Engineer: The target is UPF0250 protein HMPREF0476_0986, from Neisseriaceae.

Target sequence: MNPEEKQSLIEFPTNFKLKIMGAQHPDFVAEILKAIQRHAPNTTEEHVVLRPSSGGNFVGATVTVYAENQEHLDNIYRAVTSHHMVKVVF

Starting nanobody binder: EVQLVESGGGLVQPGRSLTLSCAASGFTIGLYSMGWYRQAPGKQRELVAAIGYGNTFYADSVKGRFTISRDNAKNSIYLQMNSLRPEDTALYYCAADSLFADNDEEYWGQGTQVTVSS

Co-folded model of the target and the binder:
């Protein structure tokens, strides 16, 4: 399901959980937070839950963001998915 | 009542294929990040594949061999497992995690056994 198909299901505003898989790098959390903060500036480290990935080649992060509407969520999603340290957002 | 019911497991020879199914009831899977996990004896449970908002994820050990898919009309997800290896032997679980922190709902199935052996 692509983001446009999901519009009919989401009620805004909402606290949405972005599930991010990315590079095993010490700056990963800081970098994804910077990308998110361009659109959702109140997002901090306390909204981040790290999870170990199977195989150990990725770091998993669930970041809760406050999304005001579909366009806002899409902008956050694009900012994270386009980041060079991010492998996938699901 | 909420349920996730896996099916399709079994005993197969190396190199063969299986399709796992997970039928959900009591909630709409489109509002959840859905995934397949597996646990082999003596090992920690690992995420194998997931499908959620916009994209899919695969563990490196299965990439290129396994495919997750979602059918919202049947409220089900599937795992196509090709080129099976003995190291894929595990109990496979379907899981759902809410896309929204407000509900913070997580559901698990009972699991279906996959055994790959000569």
């Amino acid at each position: 399901m692509n983001p446009e198909e999901k519009q009919s299901l989401i009620e805004f505003p909402t606290n949405f959980k972005l599930k991010i898989m990315g590079a095993q790098h010490p700056d990963f959390v800081a970098e994804i937070l910077k990308a998110i903060q361009r659109h959702a500036p109140n997002t901090t480290e306390e909204h981040v839950v790290l999870r170990p990935s199977s195989g150990g080649n990725f770091v998993g992060a669930t970041v809760t963001v406050y999304a005001e509407n579909q366009e806002h969520l899409d902008n956050i999603y694009r900012a994270v998915t386009s980041h060079h340290m991010v492998k996938v957002v699901f | 009542e909420v349920q996730l019911v896996e099916s399709g497991g079994g005993l197969v020879q190396p190199g063969r294929s299986l399709t796992l199914s997970c039928a959900a009831s009591g909630f709409t899977i489109g509002l959840y990040s859905m995934g397949w996990y597996r646990q082999a004896p003596g090992k920690q449970r690992e995420l194998v594949a997931a499908i959620g908002y916009g994209n899919t994820f695969y563990a490196d050990s299965v990439k290129g061999r396994f495919t997750i898919s979602r059918d919202n009309a049947k409220n089900s997800i599937y795992l196509q497992m090709n080129s099976l290896r003995p190291e894929d032997t595990a109990l496979y679980y379907c899981a759902a995690d809410s896309l929204f922190a407000d509900n913070d709902e997580e559901y698990w199935g009972q699991g279906t056994q996959v055994t790959v052996s000569s």

Analyst: All structures and binding outcomes here are computed, not measured.

Engineer: The first candidate is Y53D/A101D. The binder's CDR2 Tyr53 touches target Lys6, Phe16, Leu73 and Tyr77 and hydrogen-bonds to Gln70 and Asp74. Its CDR3 Ala101 pairs backbones with target Asn15 and touches Lys17. What is expected relative to the starting parent?

Analyst: Binding is likely much impaired. No reliable pose emerges. Charge in place of a ring among hydrophobic residues may be costly, but either mutation could be responsible.

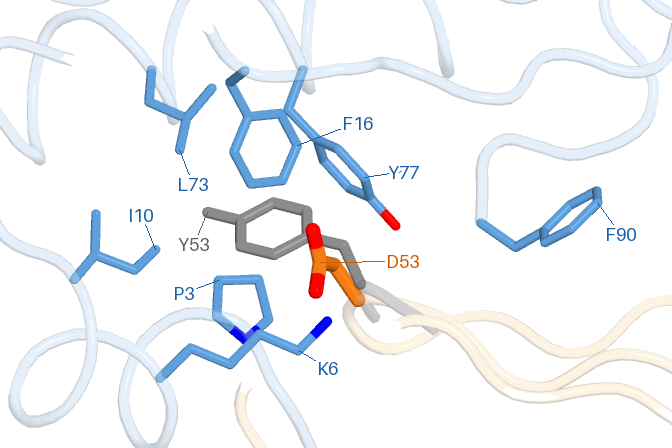
Y53D overlaid on the parent's pose, with the old side chain gray, the new one orange, and target residues including Phe16, Leu73 and Tyr77 blue. Throughout, dashed lines are the polar contacts of just the one model drawn; the text counts only contacts that most of the models share.

Engineer: Does Y53P alone, replacing that same ring, bring stronger binding?

Analyst: No, predicted binding weakens greatly, with no dependable pose. Proline probably cannot replace tyrosine's broad contacts, and it may distort CDR2.

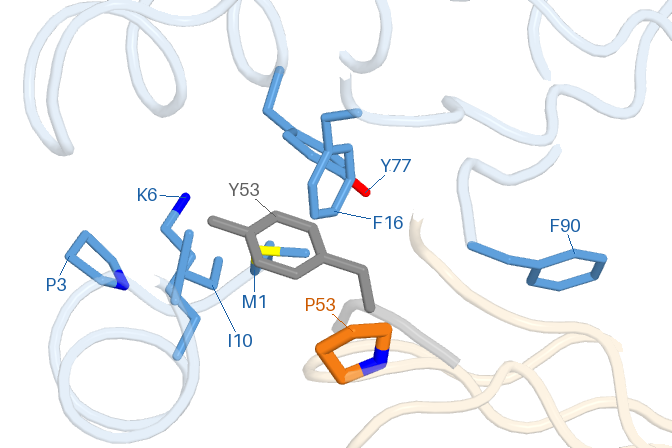
Y53P beside target Lys6, Phe16 and Tyr77.

Engineer: CDR1 Ser33 grazes target Lys19 and Phe90. In the model, does S33D tighten or loosen the complex?

Analyst: It loosens it. Asp33 forms a salt bridge with target Lys19 and touches Phe90, but the pose shifts. Binder Tyr53, Phe57 and Asp97 lose links to target Phe16, Phe90 and Lys17 respectively, which may outweigh the gains.

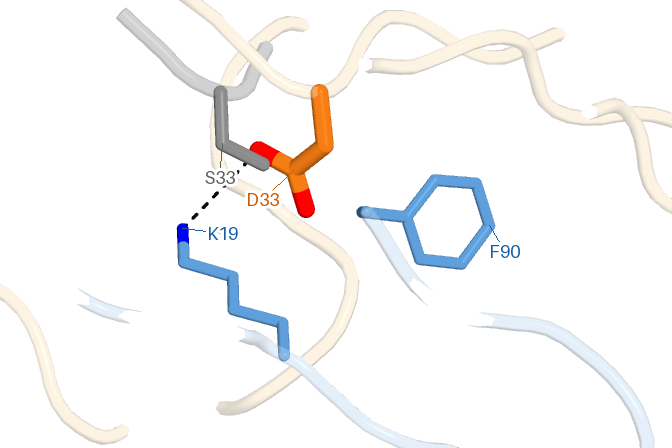
S33D beside target Lys19 and Phe90.

Engineer: CDR2 Gly52 skims target Met1 and Phe90, while CDR3 Asp97 forms salt bridges with target Lys17 and Lys19. Does G52L/D97Y push affinity up or down?

Analyst: Far down, by prediction, and the pose becomes uncertain. Tyrosine removes a charge suited to the lysines and leucine may crowd CDR2, but their effects cannot be separated.

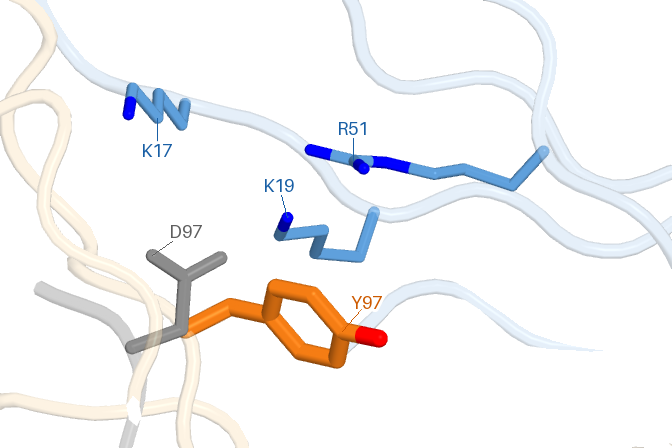
D97Y beside target Lys17, Lys19 and Arg51.

Engineer: G30L/D97E changes that aspartate along with CDR1 Gly30, which just reaches target Leu9. What is the expected outcome?

Analyst: Likely improved, so this becomes the parent. Leu30 rests against target Met1 and Leu9. Glu97 keeps both lysine bridges and adds target Arg51, which binder Glu106 also engages. The longer acid and the added hydrophobic surface could each help.

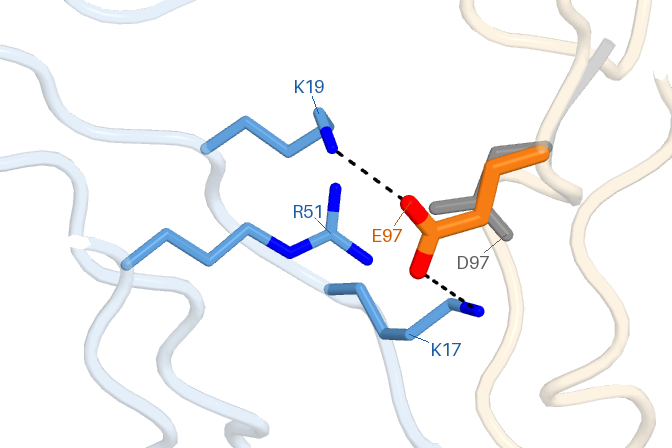
D97E beside target Lys17, Lys19 and Arg51.

Engineer: In CDR3, Leu99 touches target Phe16, and both Leu99 and Asn103 make backbone hydrogen bonds to target Lys17. Does L99I/N103D strengthen binding?

Analyst: No, predicted binding weakens. Both bonds survive and Ile99 adds target Ile10, but binder Phe100 loses target Phe16. Isoleucine's branching may disturb its neighbour, though the new charge could also matter.

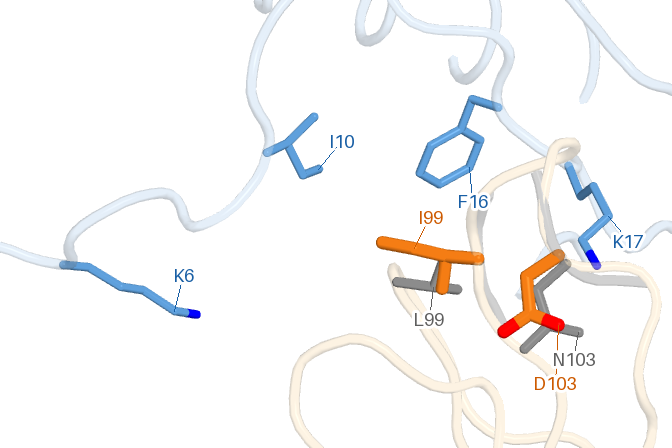
L99I/N103D beside target Ile10, Phe16 and Lys17.

Engineer: CDR2 Ala50 lies against target Phe90. Does A50D tighten or loosen the modelled complex?

Analyst: It loosens it greatly, leaving no credible pose. Pressing a carboxylate against that ring probably strips away its water without supplying a partner.

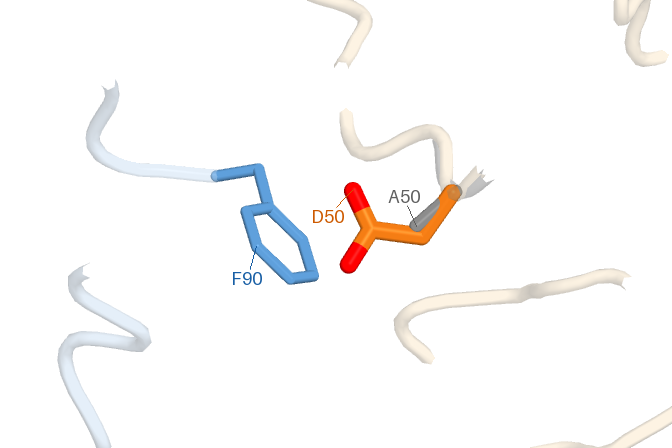
A50D overlaid on the parent's pose beside target Phe90.

Engineer: Binder Ser33 now contacts target Lys19, and CDR3 Glu105 has no lasting target contact. Which way does S33L/E105D move affinity?

Analyst: Sharply down, in the prediction. Leu33 touches target Lys19 and Phe90, but binder Asp60, Glu97 and Glu106 lose salt bridges to target Lys87, Lys17 and Arg51 respectively. Leucine's bulk may upset that network, although E105D could contribute.

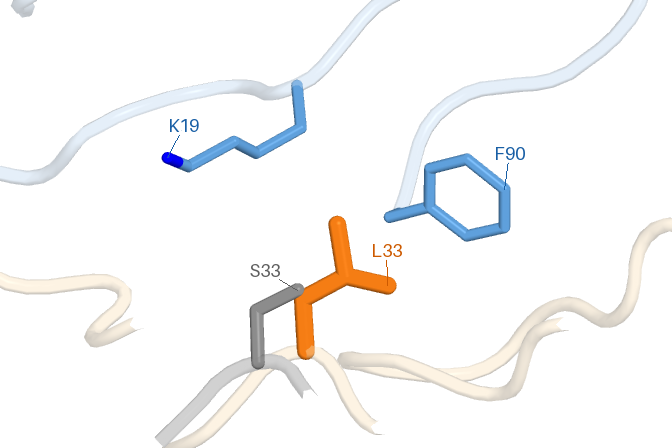
S33L beside target Lys19 and Phe90.

Engineer: In CDR3, Ser98 has a backbone hydrogen bond to target Lys17, and Phe100 nestles against target Ile10, Thr14 and Phe16. What is expected of S98G/F100Y?

Analyst: Binding is likely much impaired. Gly98 loses that bond, and Tyr100 loses target Phe16. Glycine may slacken the loop, or the added hydroxyl may suit this largely nonpolar patch poorly.

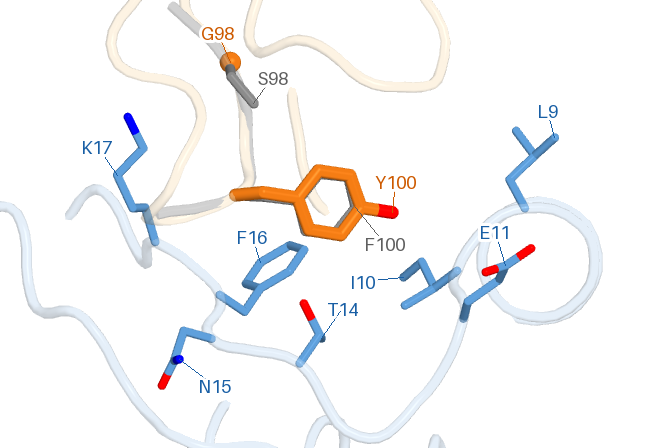
S98G/F100Y beside target Ile10, Thr14, Phe16 and Lys17.

Engineer: Besides its ring contacts, binder Tyr53 now hydrogen-bonds to target Lys6, Gln7, Gln70 and Asp74. Binder Ala101 still pairs with target Asn15. Does Y53F/A101P bind more strongly?

Analyst: No, computed binding is far weaker, without a settled pose. Phenylalanine lacks the hydroxyl and proline lacks a backbone NH, so either could cost hydrogen bonds.

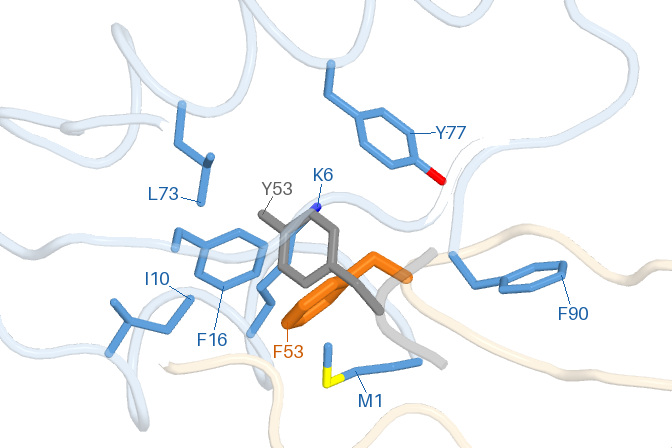
Y53F beside target Phe16, Leu73 and Tyr77.

Engineer: Binder Ala101 also rests against target Asn15. Does A101S tighten or loosen the modelled complex?

Analyst: It loosens it. Serine keeps the backbone bond but loses the packing, suggesting that a plain methyl group fits better than a polar one.

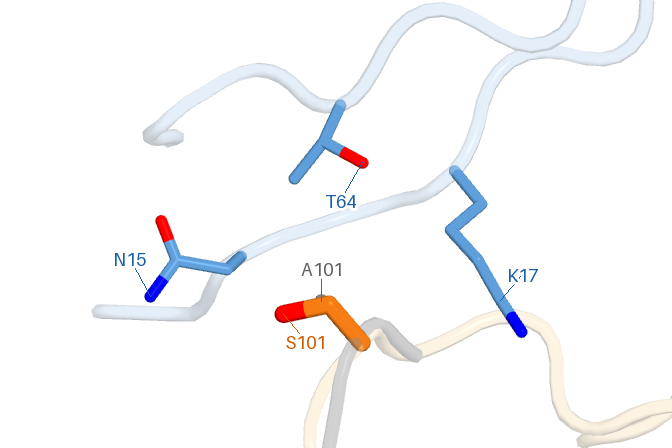
A101S beside target Asn15, Lys17 and Thr64.

Engineer: CDR2 Asn55 touches target Val88 and hydrogen-bonds to Tyr77 and the Val89 backbone. Does N55G send affinity up or down?

Analyst: Up, by prediction, and the mutation is carried forward. Gly55 only brushes target Val89 and Phe90. Target Lys87 loses both a salt bridge with binder Asp60 and a repulsive approach from binder Lys63. The contacts do not clearly explain the gain; glycine may ease the CDR2 turn.

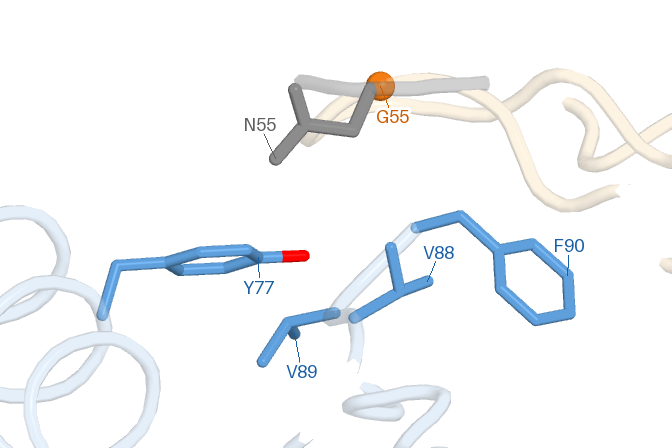
N55G beside target Tyr77, Val88 and Val89.

Engineer: Y53G/G55N reverses that mutation and removes the ring touching target Lys6, Ile10, Phe16, Leu73 and Tyr77. What is the expected result?

Analyst: Likely far weaker binding, with no trustworthy pose. Earlier parents tolerated Asn55, so losing Tyr53 is probably the larger problem.

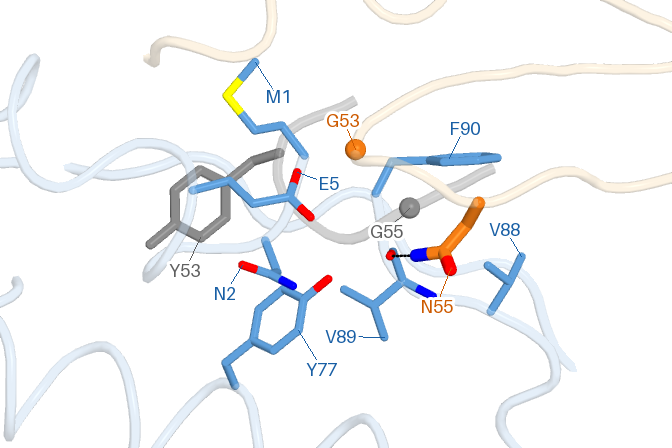
Y53G/G55N beside target Tyr77, Val88, Val89 and Phe90.

Engineer: Binder Gly55 skims target Val89 and Phe90, while binder Glu97 bridges to target Lys17, Lys19 and Arg51. Does G55L/E97S strengthen binding?

Analyst: No, predicted binding weakens greatly. Leu55 reaches target Val88, but Ser97 offers only a hydrogen bond to target Lys19, and binder Asp104 loses its bridge to target Lys17. Lost charge pairing is a plausible cause, as is losing glycine's flexibility.

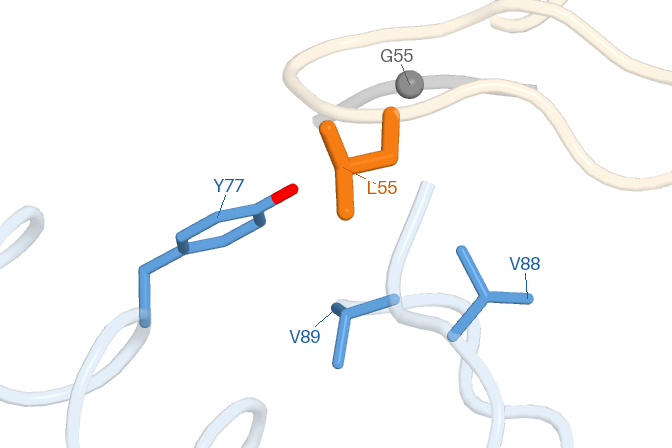
G55L beside target Tyr77, Val88 and Val89.

Engineer: Binder Ser33 now scarcely meets target Lys19, and CDR2 Gly54 grazes target Tyr77, Val89 and Phe90. Does S33T/G54W tighten or loosen the modelled complex?

Analyst: It tightens it, giving a new parent. Thr33 meets target Phe90, and Trp54 covers target Leu73, Tyr77 and Val89, taking over the first two from binder Tyr53. Better hydrophobic coverage may outweigh binder Glu97 losing target Arg51, though both mutations could share the credit.

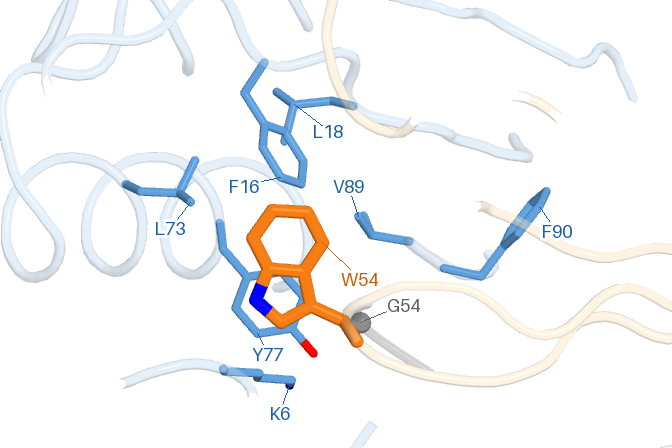
G54W beside target Leu73, Tyr77 and Val89.

Engineer: W54P/A101P replaces that tryptophan and the alanine paired with target Asn15. Does affinity go up or down?

Analyst: Predicted affinity falls steeply. Pro54 retains only target Tyr77. Pro101 touches target Asn15, Phe16, Lys17 and Thr64 but loses the backbone bond. That extra packing apparently cannot offset the losses in both loops.

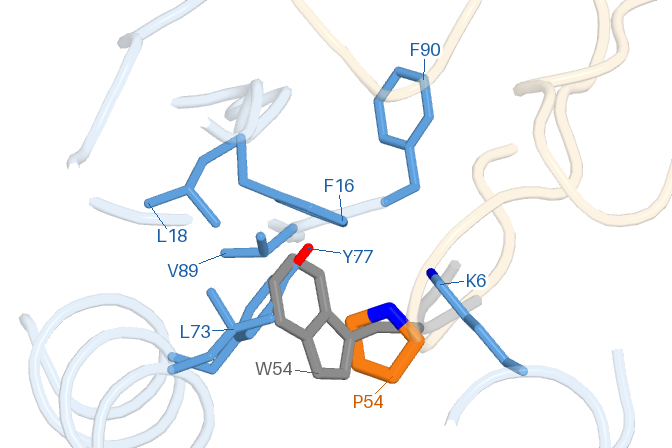
W54P beside target Leu73, Tyr77 and Val89.

Engineer: What is expected of W54I alone, given tryptophan's contacts with target Leu73, Tyr77 and Val89?

Analyst: Likely impaired binding. Ile54 reaches only target Tyr77, although binder Tyr53 regains target Leu73 and Tyr77. Hydrophobicity seems insufficient without the broad ring.

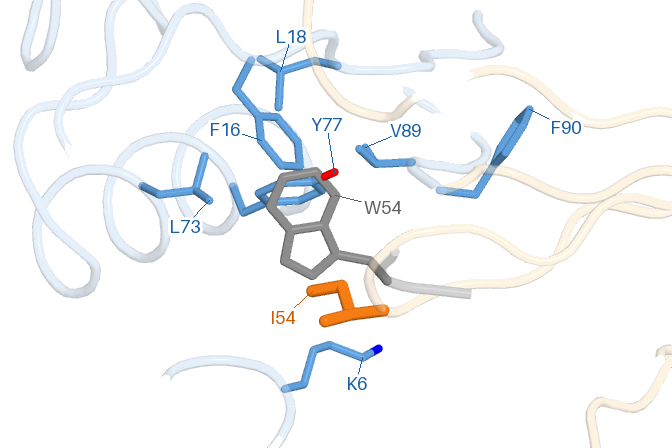
W54I beside target Leu73, Tyr77 and Val89.

Engineer: CDR2 Phe57 sits against target Met21, Phe58, Val88 and Phe90. Does F57K bring stronger binding?

Analyst: No, predicted binding roughly matches the parent, which stays. Lys57 keeps target Met21 and Phe90, perhaps through its hydrocarbon stem. The contacts do not explain why losing the others costs so little.

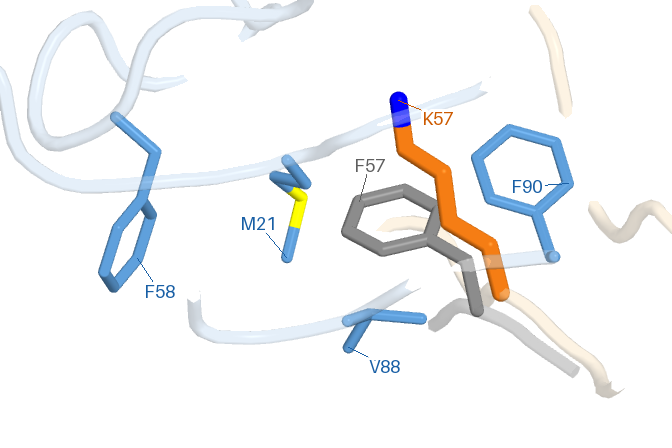
F57K beside target Met21, Phe58, Val88 and Phe90.

Engineer: Binder Gly52 brushes target Phe90, and binder Phe100 contacts target Ile10, Thr14 and Phe16. Does G52I/F100N tighten or loosen the modelled complex?

Analyst: It loosens it greatly, and no clear pose remains. Isoleucine may crowd CDR2, while asparagine probably cannot replace the aromatic packing. Either could be responsible.

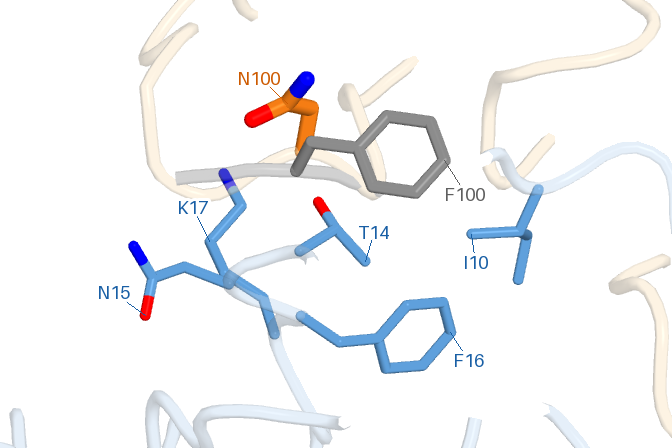
F100N beside target Ile10, Thr14 and Phe16.

Engineer: Which design is best overall?

Analyst: The one carrying G30L/S33T/G54W/N55G/D97E, predicted to bind far better than the start.

Final sequence: EVQLVESGGGLVQPGRSLTLSCAASGFTILLYTMGWYRQAPGKQRELVAAIGYWGTFYADSVKGRFTISRDNAKNSIYLQMNSLRPEDTALYYCAAESLFADNDEEYWGQGTQVTVSS

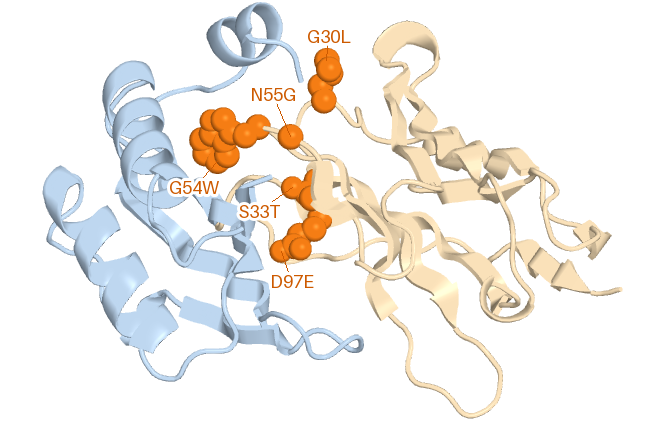
The final complex, with the target pale blue, the binder pale orange and side chains that differ from the start as orange spheres.

Engineer: What does this target want from a binder?

Analyst: The predictions favor aromatic side chains over its hydrophobic patches: binder Tyr53 at target Ile10 and Phe16, with a hydrogen bond to Gln70, and binder Trp54 across target Leu73, Tyr77 and Val89. Binder Phe100 probably plays a similar part, though it changes only alongside other mutations. Binder position 57 is more forgiving, accepting lysine.

In CDR3, they favor an acid at 97, glutamate in the best design, facing target Lys17 and Lys19, plus backbone hydrogen bonds from binder 98, 99 and 101 to the target strand bearing Asn15 and Lys17. Elsewhere on the binder they favor alanine at 50 and 101, glycine at 55 and possibly 52, and Leu30 and Thr33 as parts of successful pairs.

They argue against aspartate beside target Phe90, against proline at binder 53, and, less certainly, against proline at 54 or 101 and bulky side chains at 33 or 52. A new contact seems a poor trade when it disrupts much of the existing charge pairing or backbone bonding.